The target is a DUF2019 domain-containing protein from Eubacteriales, possibly one domain of a longer chain: MEQVQRLIEEFITACMRLQESEEAGDYKTTNLQYDKLKKIRANLRTIGKHAFEEIIPLISNENIYVRYNAAFSIIPIEPEKARNTLNEIANSRGIIAFTSKMTLQEWDNGNLKFD
The binder is a nanobody, and its starting sequence is: QVQLQESGGGLVQAGGSLRLSCAASGNISSIYGMGWYRQAPGKERELVASISRKGYTYYADSVKGRFTISRDNAKNTVYLQMNSLKPEDTAVYYCAASKYKGFFGIAINEKQYQYWGQGTQVTVSS

Folding the sequences together gives this model.
Amino acid sequence: MEQVQRLIEEFITACMRLQESEEAGDYKTTNLQYDKLKKIRANLRTIGKHAFEEIIPLISNENIYVRYNAAFSIIPIEPEKARNTLNEIANSRGIIAFTSKMTLQEWDNGNLKFD
Amino acid sequence: QVQLQESGGGLVQAGGSLRLSCAASGNISSIYGMGWYRQAPGKERELVASISRKGYTYYADSVKGRFTISRDNAKNTVYLQMNSLKPEDTAVYYCAASKYKGFFGIAINEKQYQYWGQGTQVTVSS
């Protein structure tokens, strides 16, 4: 049984649901998935550094919301990989591209806060 | 429900300044972000500036450096300080509020805002 693997699968699922709900204008589901992602990150941190690092490979996931959320999560531990991924997403279109642009801006300004 | 009331619009000469206010009342605990949109005649409504509960801010490129958004949590009021006004800033300015949390509490898509004020006219003469 892999507690960490289940959390990573839940992370991916939550990101995909976040994309669907955000594009549909469903703020309730969007907020739920955002909160779930915060809890998943917290749970991975509680297990240990090795568990949290299992987010890193997700910066290469096929889903752009998975890539964004993974990149955001790993800023403190893999800043170069995070920045490269966020730049790629920022050059795309839609809400997630804007979110990525804002992430980079606040990071560069020293204002970015992590949960 | 949330009610939004704008004030502070008016007529001003190019290069001048105005300060818009948006007072929020009602069930404000459900609001994670507030912003200012503007709409000139014949144009689409566009996001001008946004501020989150956590203090994150966003500015459209056309106003960056000239406009400042801020909030007074005690008064549940958001302000837009508009400096170096240009004739192209002429529009009806709308306050809007969003229930979306997100990473920043900043929403950029008009569909992400559930509550809108009635609008206040800003006219910048040359």
């Amino acid at each position: 049984m892999e507690q960490v693997q289940r959390l990573i699968e839940e992370f991916i699922t939550a990101c995909m649901r976040l994309q669907e709900s955000e594009e549909a204008g469903d703020y309730k589901t969007t907020n739920l998935q955002y909160d779930k992602l915060k809890k998943i990150r917290a749970n991975l941190r509680t297990i240990g550094k090795h568990a949290f690092e299992e987010i890193i490979p997700l910066i290469s996931n096929e889903n752009i919301y998975v890539r964004y959320n993974a990149a955001f999560s790993i800023i403190p531990i893999e800043p170069e990989k995070a920045r490269n991924t966020l730049n790629e997403i920022a050059n795309s279109r839609g809400i997630i591209a804007f979110t990525s642009k804002m992430t980079l801006q606040e990071w560069d300004n020293g204002n970015l806060k992590f949960d | 429900q949330v009610q939004l009331q704008e004030s502070g619009g008016g007529l001003v000469q190019a290069g001048g300044s105005l300060r818009l206010s948006c007072a929020a009342s009602g069930n404000i605990s459900s609001i994670y972000g507030m912003g200012w949109y503007r709409q000139a005649p014949g144009k689409e409504r566009e996001l001008v500036a946004s501020i989150s509960r956590k203090g994150y801010t966003y500015y459209a490129d056309s106003v960056k450096g000239r406009f400042t958004i801020s909030r007074d949590n005690a008064k549940n009021t958001v302000y837009l300080q508009m400096n170096s006004l240009k004739p192209e800033d002429t529009a009806v300015y709308y306050c809007a509020a969003s229930k979306y949390k997100g990473f920043f509490g900043i929403a950029i898509n008009e569909k992400q805002y559930q509550y809108w004020g009635q609008g206040t006219q800003v006219t910048v003469s040359s």

Both chains are numbered sequentially from their first residue. Every structure and every verdict on binding here is computed; nothing has been measured.

The site on the target is mostly helical. One side offers E22, A24, Y27, T30, N31, Y34 and D35, a mix of polar, acidic and aromatic groups. The other offers F72, I95, F98, T99, M102 and E106, which is greasier, with L112 in a nearby loop. The starting binder meets it mainly through CDR3. K99 and Y100 sit by Y27, K101 forms a salt bridge with D35, F103 lies against F72, and F104 nestles among T99, M102 and L112. I106 and I108 touch F98, and N109 touches I95. From CDR2, Y56 reaches E106 and Y58 reaches F98. Each step below starts from the incumbent, the best design so far.

Is Y100->V harmful or helpful to the complex with the target? Neither; it is predicted to be roughly neutral, and the incumbent stays. In CDR3, the Y100 side chain hydrogen-bonds to the backbone of the target's G25 and touches G25, Y27 and T30. V100 keeps only Y27. The contacts don't explain why so much can go at so little predicted cost.

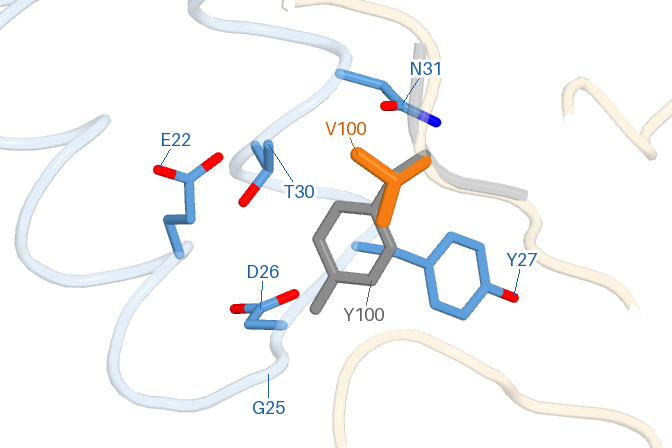
Close-up of Y100->V, with the old side chain gray, the new one orange and target residues including G25, Y27 and T30 blue. Here and below, any dashes link polar atoms that lie close in one sampled model; the text goes by what most predictions agree on, which may be fewer bonds.

Would the A107->S + N109->T variant bind the target less well than the incumbent? No, it is predicted to bind better, and it becomes the incumbent. Both positions are in CDR3. Residue 107 has no lasting contact with the target before or after, and residue 109 rests on the target's I95 either way. The contacts therefore don't account for the gain, and the two mutations can't be separated.

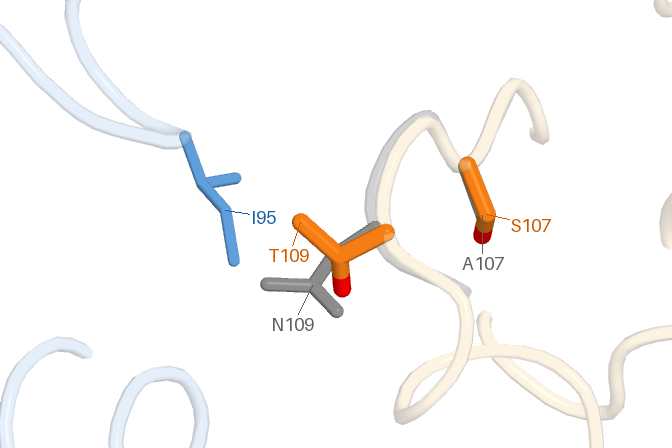
Close-up of N109->T and A107->S beside the target's I95.

Pick the right word for the predicted binding of the Y58->N + Y100->M + G102->S + I106->L variant: stronger or weaker? Stronger, and it is the new incumbent. N58, in CDR2, still meets the target's F98. In CDR3, M100 gives up Y100's hydrogen bonds to the backbone of G25 and D26 but adds contact with E22. L106 keeps F98 and M102, S102 keeps its backbone hydrogen bond to Y34, and the binder's K111 now touches A24. Methionine's long, flexible, nonpolar chain may suit the surface around Y27, but with four mutations together none can claim the credit.

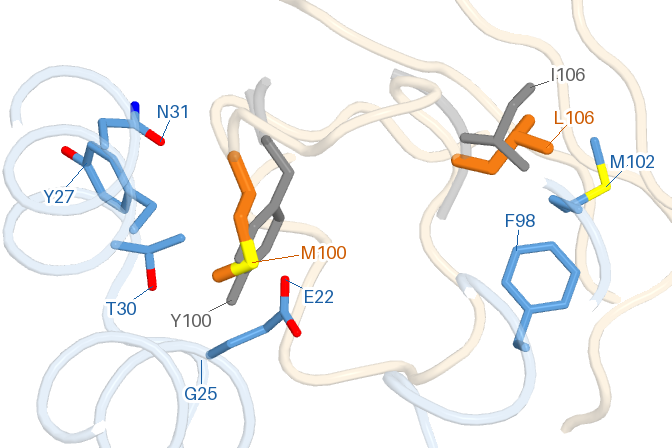
Close-up of Y100->M and I106->L, with target residues including E22, Y27, F98 and M102.

Is F103->I harmful or helpful to the complex with the target? Helpful, by prediction, and this single mutation is carried forward. In CDR3, F103 touches Y34, Y68, N69, F72 and T99 on the target, while I103 keeps only F72. A better score with fewer contacts is not something the contact list explains. It does show that counting contacts is a poor guide at this position.

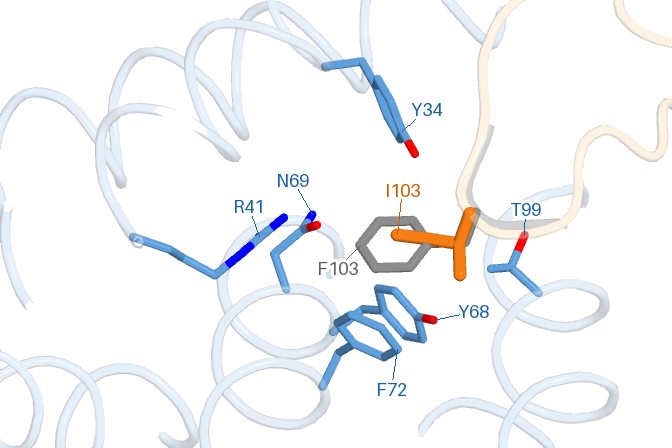
Close-up of F103->I, with target residues including Y34, Y68, F72 and T99.

Would the K99->V + F104->E variant bind the target less well than the incumbent? Yes, far less well, according to the model, so the incumbent stays. V99 loses K99's hydrogen bond to the target's Y27, though it still touches Y27 and keeps the backbone hydrogen bond to N31. F104 had been surrounded by T99, M102, T103, E106 and L112, whereas E104 holds only T103, with a hydrogen bond. I108 and Q112 also lose I95. A negative charge probably suits this largely greasy pocket badly, especially with the acidic E106 close by, though the pair is not separated.

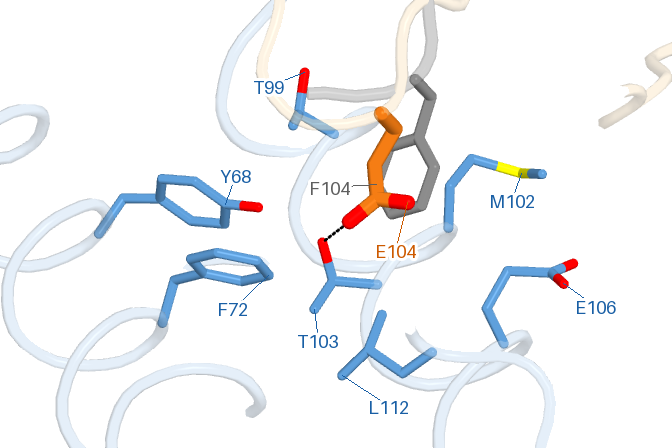
Close-up of F104->E, with target residues including T99, M102, T103, E106 and L112.

Pick the right word for the predicted binding of the N58->G + F104->I + L106->F + I108->Y variant: stronger or weaker? Weaker, so the incumbent stands. G58 loses the target's F98 and only grazes M102, and I104 loses L112. F106 keeps the same partners as L106, Y108 adds G94, and the binder's Y56 picks up N111. Isoleucine is smaller than phenylalanine and may fill the pocket at 104 less fully, but any of the four mutations could be to blame.

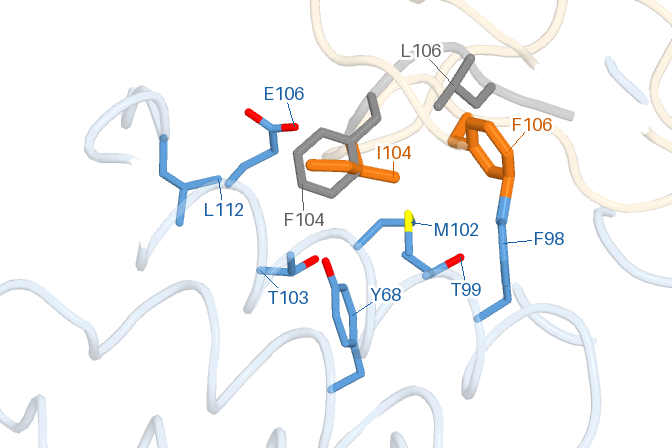
Close-up of F104->I and L106->F, with target residues including F98, M102, E106 and L112.

Is N58->L + M100->H harmful or helpful to the complex with the target? Harmful, the model predicts, and the incumbent remains. L58 still lies on the target's F98, so its contact is unchanged. H100 keeps G25, Y27 and T30 but loses E22, and Q112 elsewhere in CDR3 loses I95. Histidine is shorter and more polar than methionine, which may be part of the reason, but the step does not isolate it.

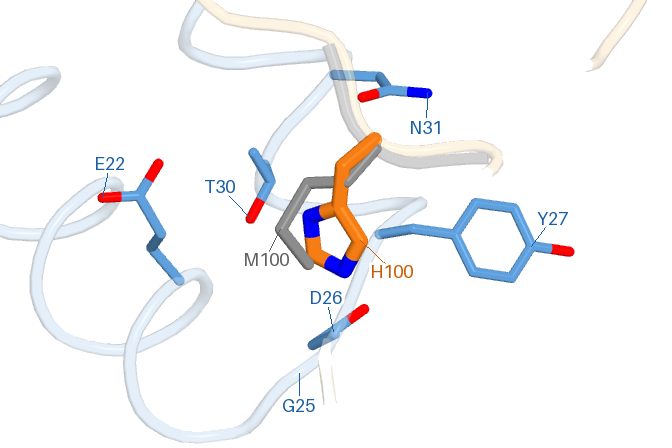
Close-up of M100->H, with target residues including E22, G25, Y27 and T30.

Would the M100->V + I108->V + T109->F + K111->I variant bind the target less well than the incumbent? Yes, less well by prediction, and it is set aside. V100 keeps only Y27 of M100's four target partners, and V108 loses I95 while holding F98. F109 adds G94 and I111 adds G25, but K99's hydrogen bond to Y27 disappears and K101 loses Y34. Y56 and I103 gain M102 and Y34. Valine's shorter side chain likely explains the reduced reach at 100 and 108, though not which mutation costs most.

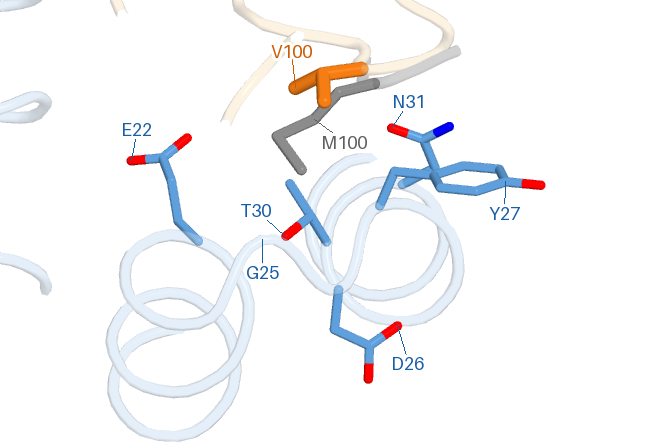
Close-up of M100->V, with target residues including E22, G25, Y27 and T30.

Pick the right word for the predicted binding of the K101->R + S107->A variant: stronger or weaker? Weaker, and the incumbent stays. R101 keeps the salt bridge to the target's D35 and the backbone hydrogen bond to N31, but it now sits near K38, another positive charge. That repulsion is a plausible reason for the loss. S107 touches nothing steadily before or after, yet its part can't be excluded.

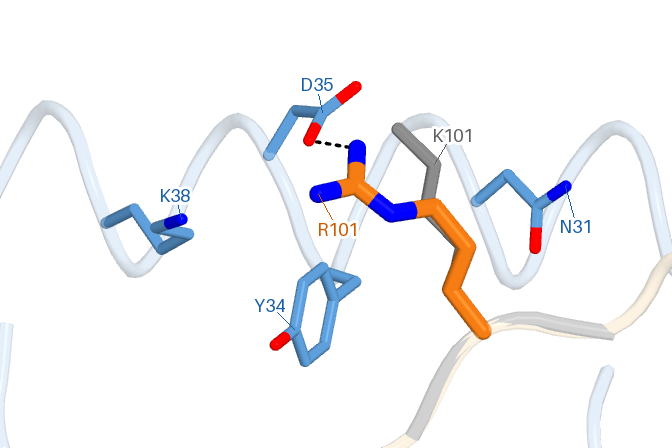
Close-up of K101->R, with the target's N31, Y34, D35 and K38.

Is S102->Y harmful or helpful to the complex with the target? Harmful, and by a wide predicted margin, so the incumbent stands. S102 only grazes E22 and Y34 on the target. Y102 gains much more: contact with L18, E22, T30, Y34 and N69, plus a hydrogen bond to N69. Meanwhile M100 loses G25 and K101 loses its packing against D35. This mutation is alone, so the drop is its own, and the likely reason is that the bulky ring disturbs its neighbors.

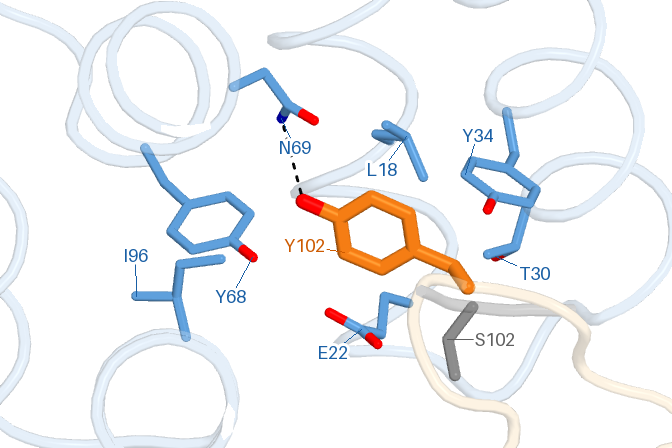
Close-up of S102->Y, with target residues including L18, E22, Y34 and N69.

Would the G33->S + K54->A variant bind the target less well than the incumbent? No, about as well, on the model's estimate, and the incumbent is kept. G33, in CDR1, has no steady contact with the target, and neither does S33. K54, in CDR2, merely brushes Y34, and A54 does not reach it. With so little at stake in either place, a flat result is unsurprising, even though K99's hydrogen bond to Y27 is also lost.

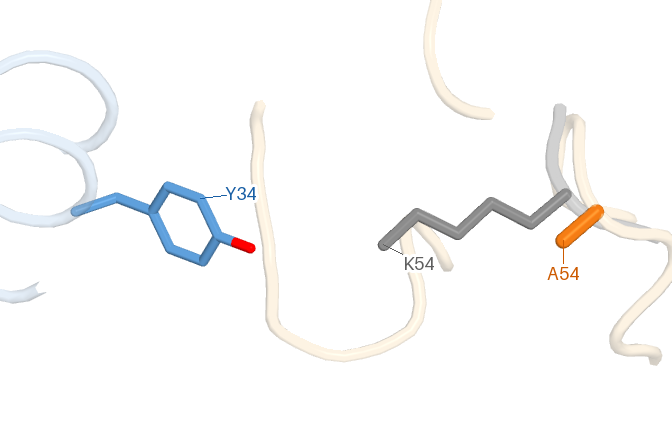
Close-up of K54->A beside the target's Y34.

Pick the right word for the predicted binding of the Y56->S + Q114->Y variant: stronger or weaker? Weaker, by a large margin, so the incumbent stays. In the incumbent, Y56 lies against the target's E106 and Q114 against Y27. For the variant, the model can't settle on a trustworthy placement, so there are no new contacts to compare. Serine is too small to replace tyrosine's broad ring, which may matter, but Q114->Y could be equally responsible.

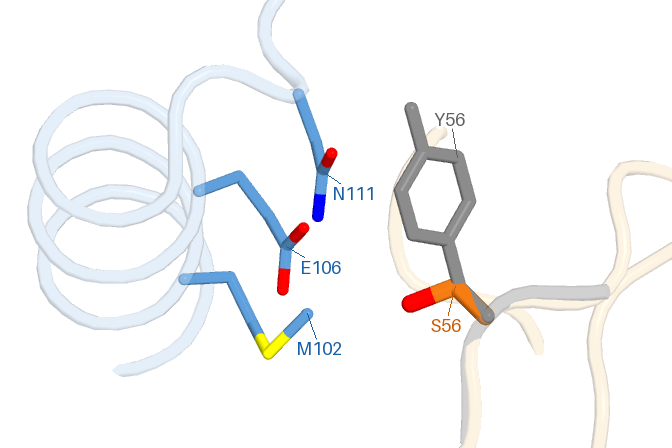
Close-up of Y56->S, the variant laid onto the earlier design's pose, with the target's M102, E106 and N111.

Is K99->H harmful or helpful to the complex with the target? Neither; the prediction is roughly neutral, and the incumbent stays. H99 loses the hydrogen bond to the target's Y27 but still rests against that ring, and its backbone hydrogen bond to N31 survives. Since the mutation is alone, the hydrogen bond to Y27 appears to be worth little here.

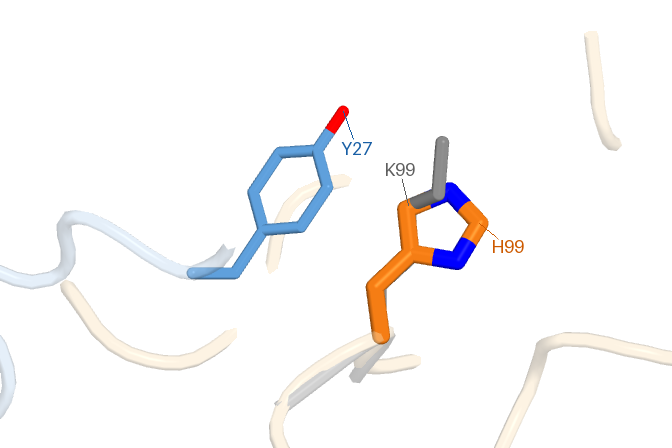
Close-up of K99->H beside the target's Y27.

Would the K99->M + I103->L + F104->L + I108->Y variant bind the target less well than the incumbent? Yes, much less well, the model predicts, and it is dropped. M99 keeps Y27 and N31, and L103 adds Y34 and Y68 to F72. But L104 keeps only M102 and T103, losing T99, E106 and L112, and Y108 loses I95. Leucine lacks phenylalanine's aromatic bulk, a likely reason for the thinner contact at 104, though the blame is shared among four mutations.

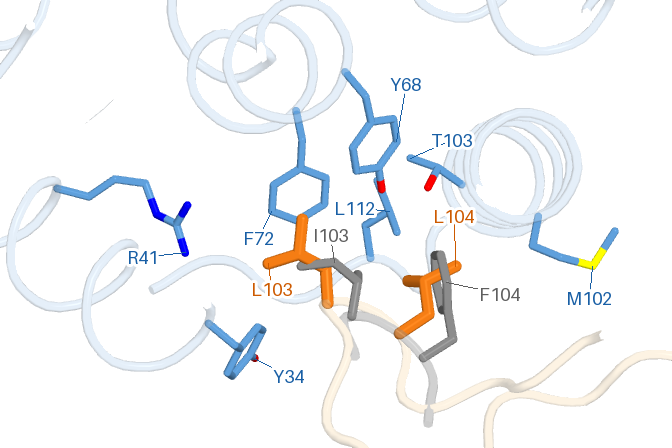
Close-up of F104->L and I103->L, with target residues including Y34, F72, M102 and L112.

Pick the right word for the predicted binding of the Y32->L + F104->L + L106->R + T109->I variant: stronger or weaker? Weaker, again by a large margin, and the incumbent stands. Before the change, Y32 in CDR1 grazes the target's N31, F104 fills its pocket, L106 meets F98 and M102, and T109 meets I95. Afterward no reliable placement emerges. A charged arginine is a poor match for F98 and M102, which may contribute, but the step cannot single it out.

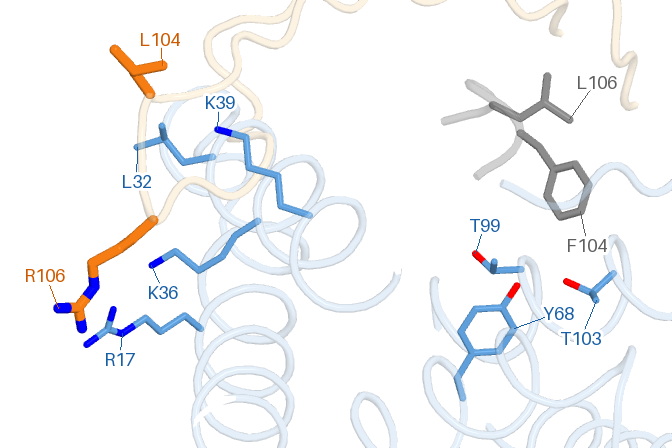
Close-up of F104->L and L106->R, the variant laid onto the earlier design's pose, with target residues including Y68, T99 and T103.

The best design is therefore the one reached with F103->I. It carries Y58->N, Y100->M, G102->S, F103->I, I106->L, A107->S and N109->T, and it is predicted to bind far better than the start: QVQLQESGGGLVQAGGSLRLSCAASGNISSIYGMGWYRQAPGKERELVASISRKGYTNYADSVKGRFTISRDNAKNTVYLQMNSLKPEDTAVYYCAASKMKSIFGLSITEKQYQYWGQGTQVTVSS

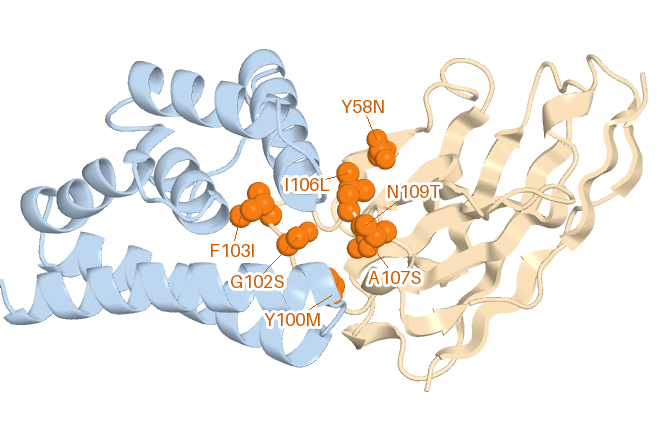
The whole final complex, target pale blue and binder pale orange, with the side chains that differ from the start as orange spheres.

What does this target want from a binder? The predictions favor a CDR3 that carries most of the interface. At 104 they favor phenylalanine among T99, M102 and L112; glutamate, isoleucine and leucine all came in losing sets, never alone. At 106 they favor leucine against F98 and M102, and at 108 isoleucine against I95 and F98, again from grouped mutations. At 103, compact isoleucine beats phenylalanine on its own evidence.

Near Y27, methionine at 100 belongs to the best design, while position 99 tolerates histidine. At 101, lysine pairs with D35, and arginine may suffer from K38. Position 102 should stay small, since tyrosine there is clearly unfavorable. In CDR2, asparagine at 58 and tyrosine at 56 are the safer choices, though neither was tested alone. Above all, the predictions warn against judging a mutation by the contacts it adds: S102->Y gains many and loses badly, while F103->I gives up most of its own and improves.